# Redesigning a minibinder against a DUF3077 domain-containing protein

The target was a DUF3077 domain-containing protein: MNNTSPPQLSNLKTVGLTTFLYCSERPLFQVCPGLPIGDALAQASDLLSLAKAFAEDAAYSKDSDRHAWAAHYLTAMGKAVVDDVVQALAA

The starting binder was a 90-residue miniprotein: SAIERFGDAIAVLAAEALKKGDSFSKLVVRVFKTLLTVFGFNKEVIKEDKDTKKLLKKRLEKNIKEVKGSKSEAAKAIAEELEEMLKKLQ

The site combined a helical face, running from target Q43 to V81, with a short strand at F29–V31 and its neighboring loops. The binder laid its first two helices across that face and paired a strand of its own with the target's, while its third helix reached target R26. Every structure and outcome here came from a computer model, and none from an experiment.

Each design was made from, and compared with, the best one so far, called the template. All substitutions were in the binder.

Design 1. With V28→K + V31→Y, the binder was less likely to bind, by the model. Binder V31 had nestled against target D46, L47 and L50, whereas tyrosine found no stable contact. Lysine at 28 still touched target L50, but binder F24 came away from target L50 and F54. Extra bulk or charge may have disturbed this largely hydrophobic patch.

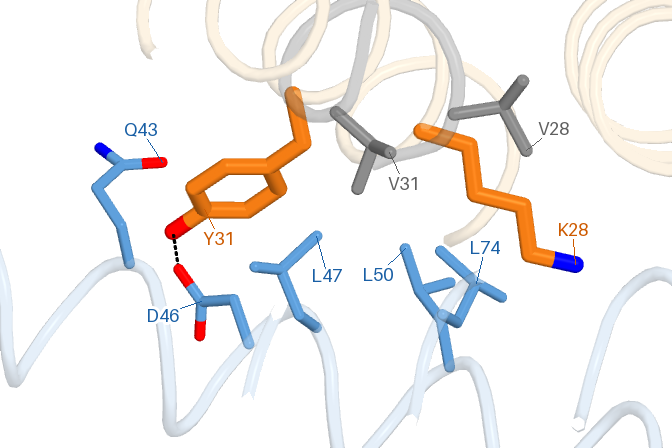
V31→Y and V28→K near target D46, L47 and L50, with old side chains in gray, new ones in orange and target residues in blue. Here and below, any dashes link polar atoms that lie close in one sampled model; the discussion ignores those that don't recur across predictions.

Design 2. E44→L + E48→L weakened predicted binding. Position 44 had only grazed the target, but binder E48 had formed a salt bridge with target R26. Leucine at 48 rested on target L28 instead, and binder V45 also lost R26. The new hydrophobic contact apparently did not make up for the charge pair.

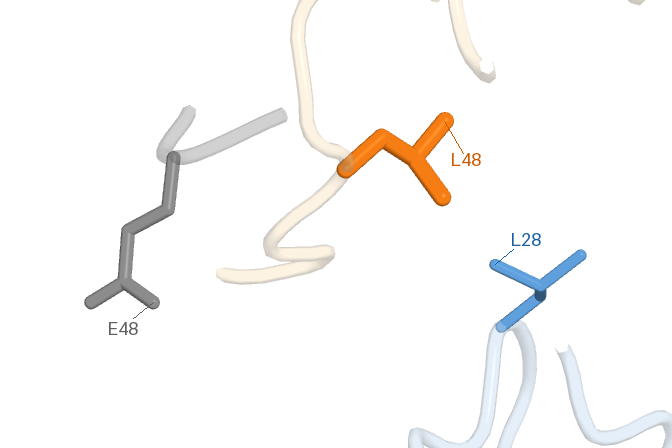
E48→L beside target L28, with the old binder laid onto the new pose.

Design 3. L13→M was predicted to bind more tightly, and became the template. Leucine in the first helix had touched target F54 and L74. Methionine kept both and reached L50 too, while binder L35 gained target F29. The longer, flexible side chain probably filled this hydrophobic space better.

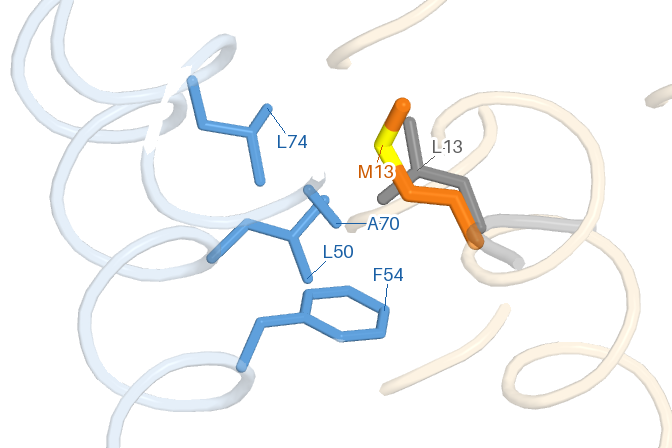
L13→M among target L50, F54, A70 and L74.

Design 4. A2→D left predicted binding essentially unchanged, and was not kept. Alanine near the binder's N-terminus had only brushed the target. Aspartate lay against target L21 and Y73 and hydrogen-bonded to Y73 through both backbone and side chain. Bonds at an exposed edge compete with water, which might explain the lack of gain.

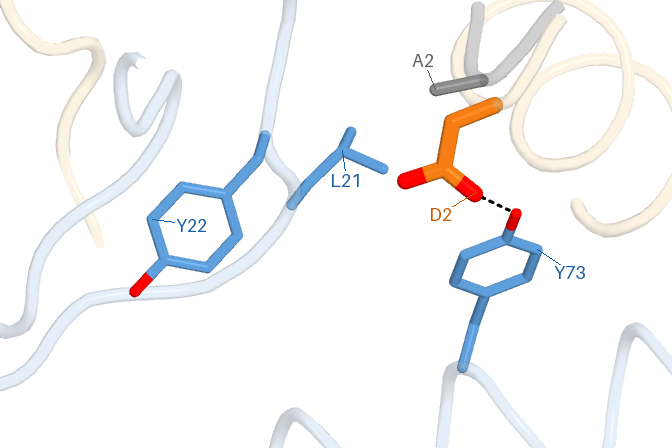
A2→D next to target L21, Y22 and Y73.

Design 5. A11→W made binding less likely, by the model. Like the alanine before it, tryptophan in the first helix merely skimmed target R66, so its large ring added no useful packing. Binder L35 also lost target F29, though the contacts did not reveal why.

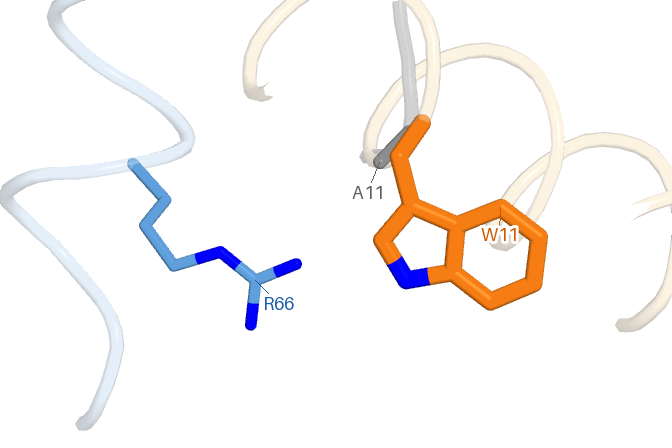
A11→W near target R66.

Design 6. For K20→R + R30→P, the prediction was weaker binding. Arginine preserved the salt bridge from the binder's loop to target D57. Proline, however, removed binder R30's salt bridge to target D46, and binder L27 and V31 lost D46 too. Since proline also tends to distort helices, it was the likelier cause.

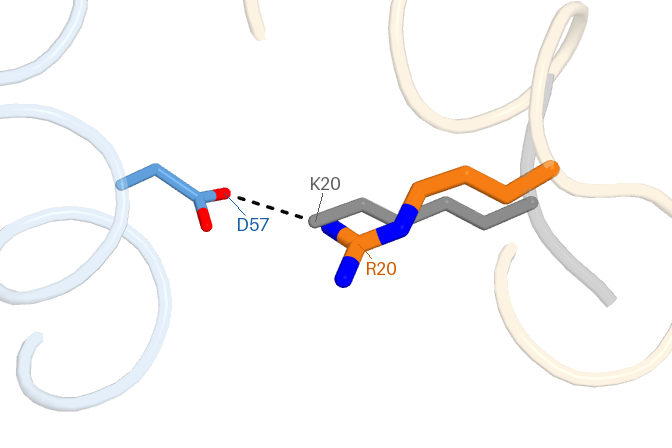
K20→R facing target D57.

Design 7. T37→R + N42→I was about as likely to bind as the template, by the model, and was set aside. Position 37 stayed on the fringe of the site. Isoleucine at 42 gave up asparagine's hydrogen bond to the backbone of target P27, kept the backbone pairing with L28, and spread along target P27–Q30. The exchange of polar bonding for packing seemed roughly even.

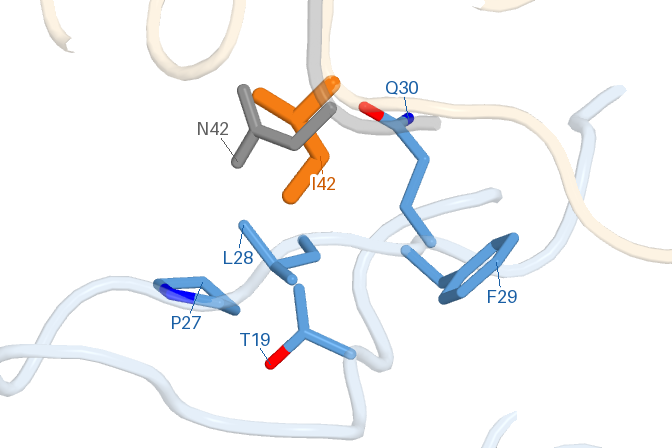
N42→I along target P27, L28, F29 and Q30.

Design 8. G40→N + V45→L strengthened predicted binding, and both were carried forward. Asparagine kept the binder strand's backbone bond to target Q30 and added contact with C32, which glycine had not made. Leucine at 45 extended from target R26 to L28. Binder F41 and L56 also gained that L28, while binder T52 lost it. Fuller packing around the target's strand was a plausible reason, though neither substitution was tested alone.

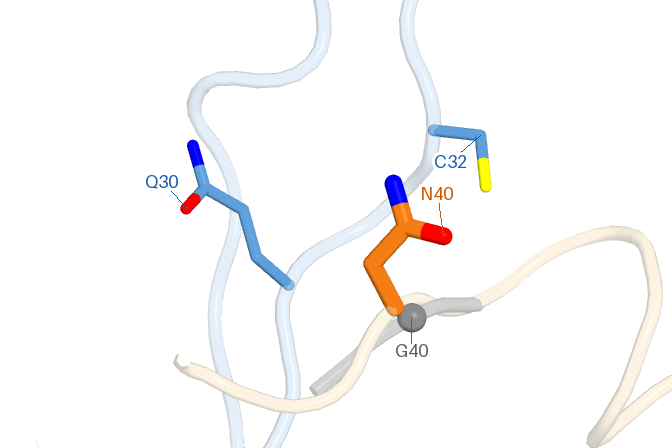
G40→N beside target Q30 and C32.

Design 9. R5→Y + F39→Y was far less likely to bind, by the model. Position 5 still lay on target W69 and Y73. Binder F39 had sat among target F20, F29, V31, M77 and V81, but tyrosine there held no lasting contact. The binder shifted, losing the hydrogen bonds from its T34 to target Q43 and its V38 to target C32. The greasy pocket probably could not accommodate the added hydroxyl.

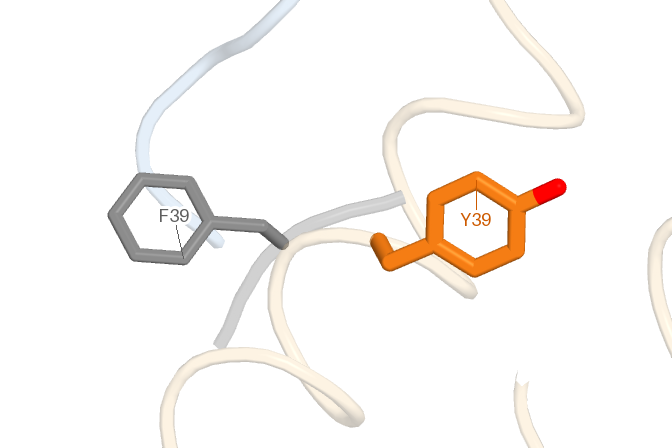
F39→Y, with the old binder laid onto the new pose and no target residue close enough to draw.

Design 10. A2→D + F41→I was predicted to bind more tightly and took over as the template. Aspartate again bonded to target Y73, and isoleucine kept phenylalanine's contacts with target L28 and F29. In the binder's first helix, I3 gained target L21, R5 bonded to Y73 and F6 reached F20, although E16 lost its bond to H67. A2→D had been neutral on an earlier template, so the gain may have needed the strand-favoring isoleucine, alone or in combination.

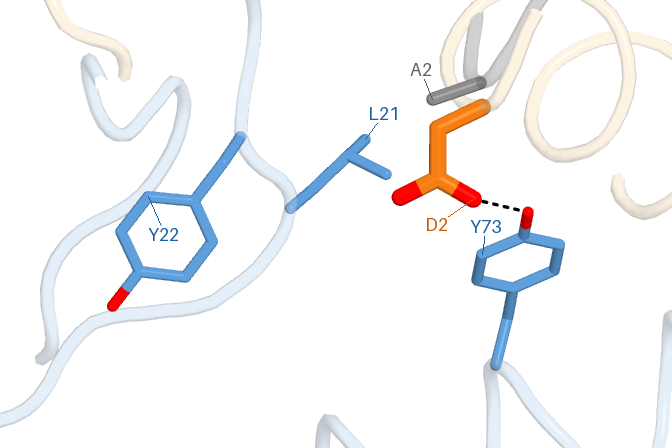
A2→D with target L21, Y22 and Y73.

Design 11. Predicted binding fell sharply with R5→E + N40→Y. Glutamate stayed on target W69 and Y73 but dropped arginine's hydrogen bond. Tyrosine at 40 kept asparagine's contacts and added packing and a hydrogen bond with target Q30. Yet binder I41 lost target L28, binder L35 lost F29 and binder I3 left L21, suggesting that the local gain unsettled the surrounding fit.

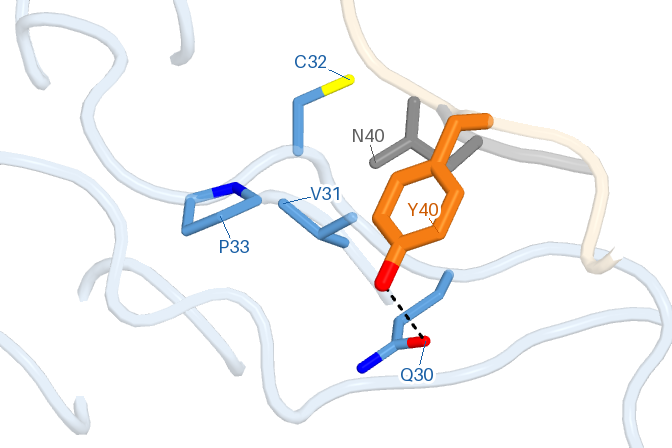
N40→Y near target Q30, V31, C32 and P33.

Design 12. R5→H + F39→A was predicted to bind much more weakly. Histidine remained against target W69 and Y73 without the hydrogen bond. Alanine at 39 touched target F20 and F29, but lost phenylalanine's reach to target V31, M77, A80 and V81. A methyl group presumably left much of the pocket empty.

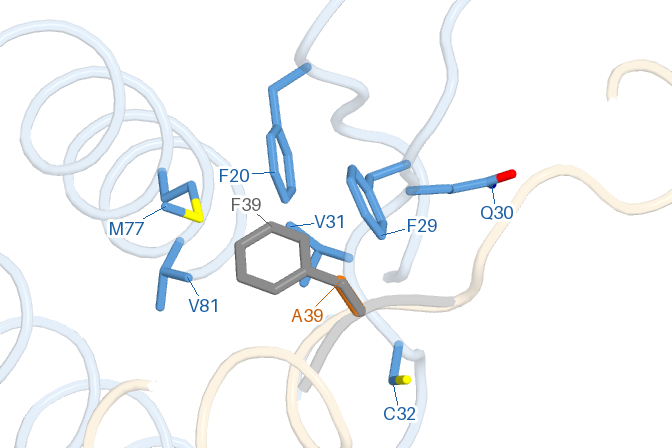
F39→A amid target F20, F29, V31, M77 and V81.

Design 13. The model rated V12→S + F39→M less likely to bind. Serine traded valine's packing on target F54 and R66 for a hydrogen bond to R66. Methionine at 39 touched target F20, F29, V31 and M77, but no longer A80 or V81. Either loss could have mattered, and a flexible chain may have filled the pocket less well than a flat ring.

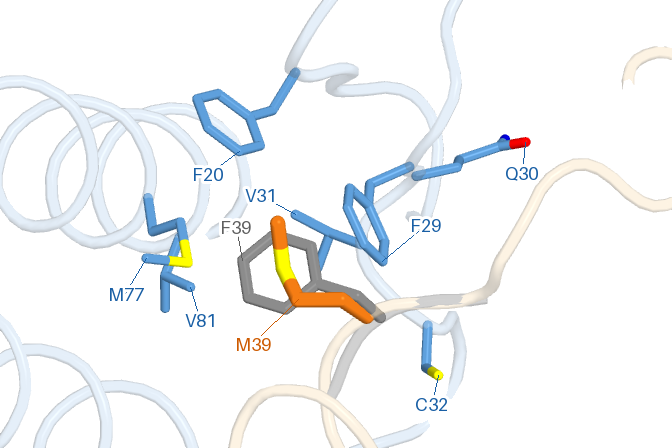
F39→M amid target F20, F29, V31, M77 and V81.

Design 14. R5→H + I41→L made no real difference to predicted binding, so the template stood. Histidine again kept the packing on target W69 and Y73 while losing the hydrogen bond, and leucine covered target L28 and F29 as isoleucine had. This tolerance of histidine pointed to F39→A as the main problem in design 12.

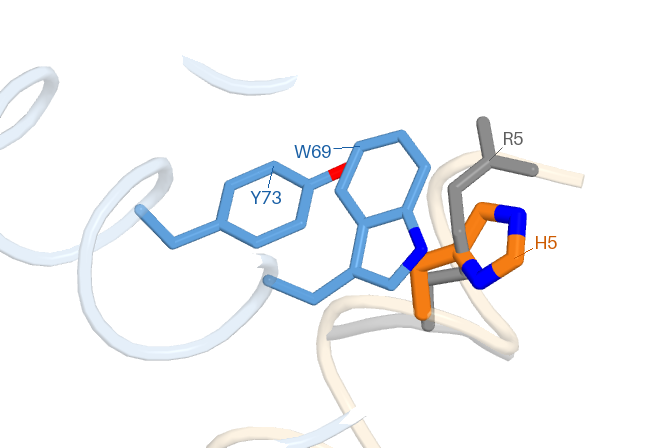
R5→H against target W69 and Y73.

Design 15. R5→E alone was on a par with the template in predicted binding, and was not adopted. Glutamate lay on target W69 and Y73 without arginine's bond to Y73, while binder E16 regained its bond to target H67. Charge at position 5 thus seemed unimportant, implicating N40→Y, alone or in that pairing, in design 11.

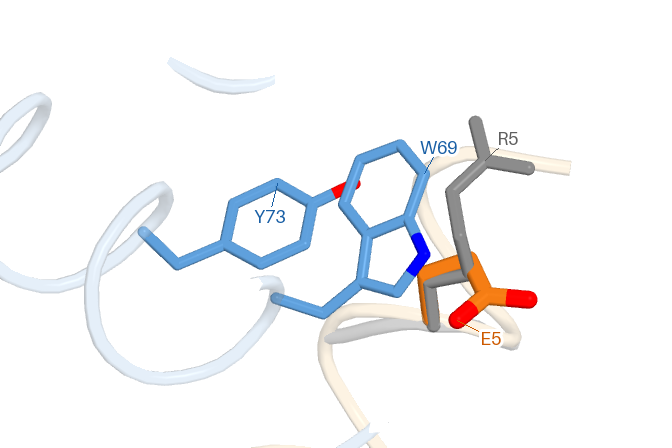
R5→E against target W69 and Y73.

Design 16. K20→L left the binder far less likely to bind, by the model. Lysine's salt bridge with target D57 disappeared, and leucine found no steady partner. Binder R5 also lost its bond to target Y73. Because binder E16 sat near D57, the lysine may have both anchored the loop and offset repulsion between the two acids.

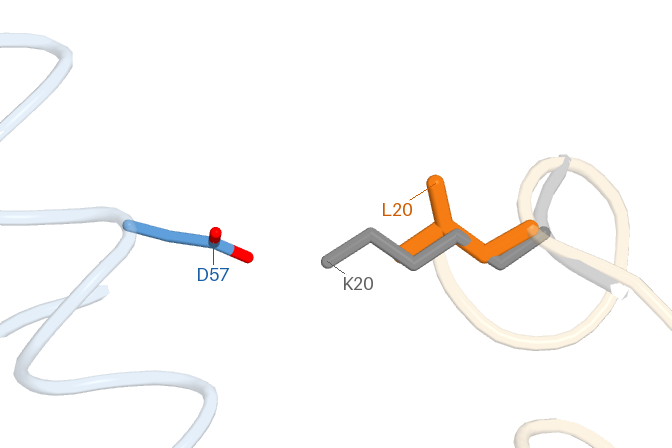
K20→L near target D57.

Design 17. V38→I + L56→F was predicted to bind more weakly. Isoleucine retained valine's backbone bond to target C32 and its packing on target L35 and Q43, adding target A40 and V81. Phenylalanine at 56 settled on target L28 and F29, where leucine had made only glancing contact with L28. Binder R5 lost its bond to target Y73, but that loss had been tolerated before, so the contacts left this result unexplained.

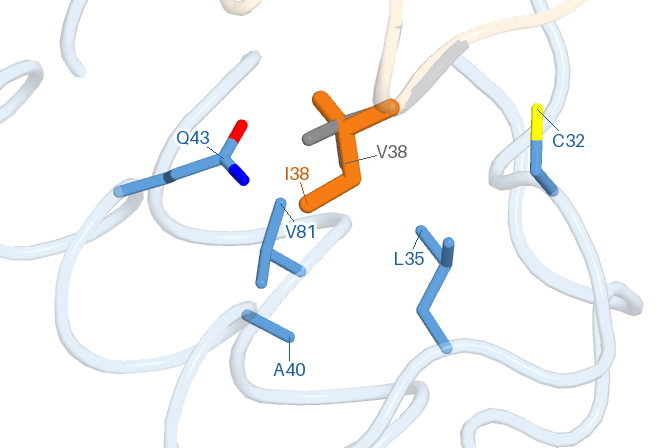
V38→I among target C32, L35, A40, Q43 and V81.

The best overall was design 10, carrying A2→D + L13→M + G40→N + F41→I + V45→L. The model found it far more likely to bind than the starting binder, and was confident in its interface.

Its sequence was: SDIERFGDAIAVMAAEALKKGDSFSKLVVRVFKTLLTVFNINKELIKEDKDTKKLLKKRLEKNIKEVKGSKSEAAKAIAEELEEMLKKLQ

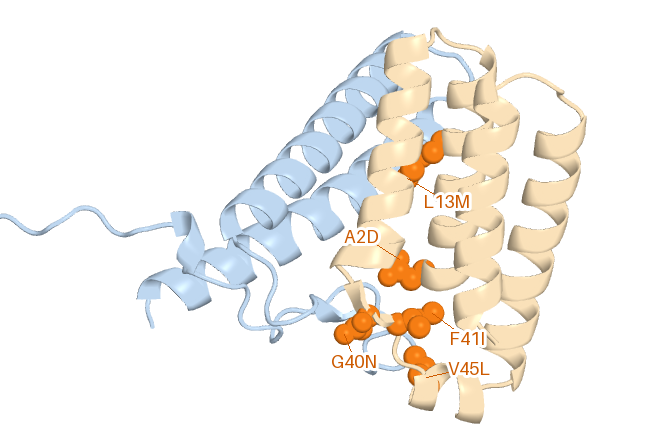
The whole final complex, with the target in pale blue, the binder in pale orange and side chains that differ from the start as orange spheres.

For this target, the predictions favored a well-fitted hydrophobic center. That meant phenylalanine at binder position 39, against target F29, V31, M77 and V81, and methionine at 13, against target L50, F54 and L74. They also favored keeping the valines at binder 12, 28 and 31, although these were only changed in pairs. Along the target's strand, the preferred arrangement was backbone pairing through binder 38, 40 and 42, with asparagine at 40, isoleucine or leucine at 41 and leucine at 45.

At the rim, the predictions favored complementary charges, most clearly a positive residue at binder 20 for target D57, and probably binder R30 for target D46 and binder E48 for target R26. Binder position 5 tolerated arginine, histidine or glutamate. The changes to avoid were removing those salt bridges, placing proline in the second helix, shrinking or adding polarity to binder F39, and putting large rings at binder 11, 31 or 40. Added contacts alone did not reliably improve predicted binding.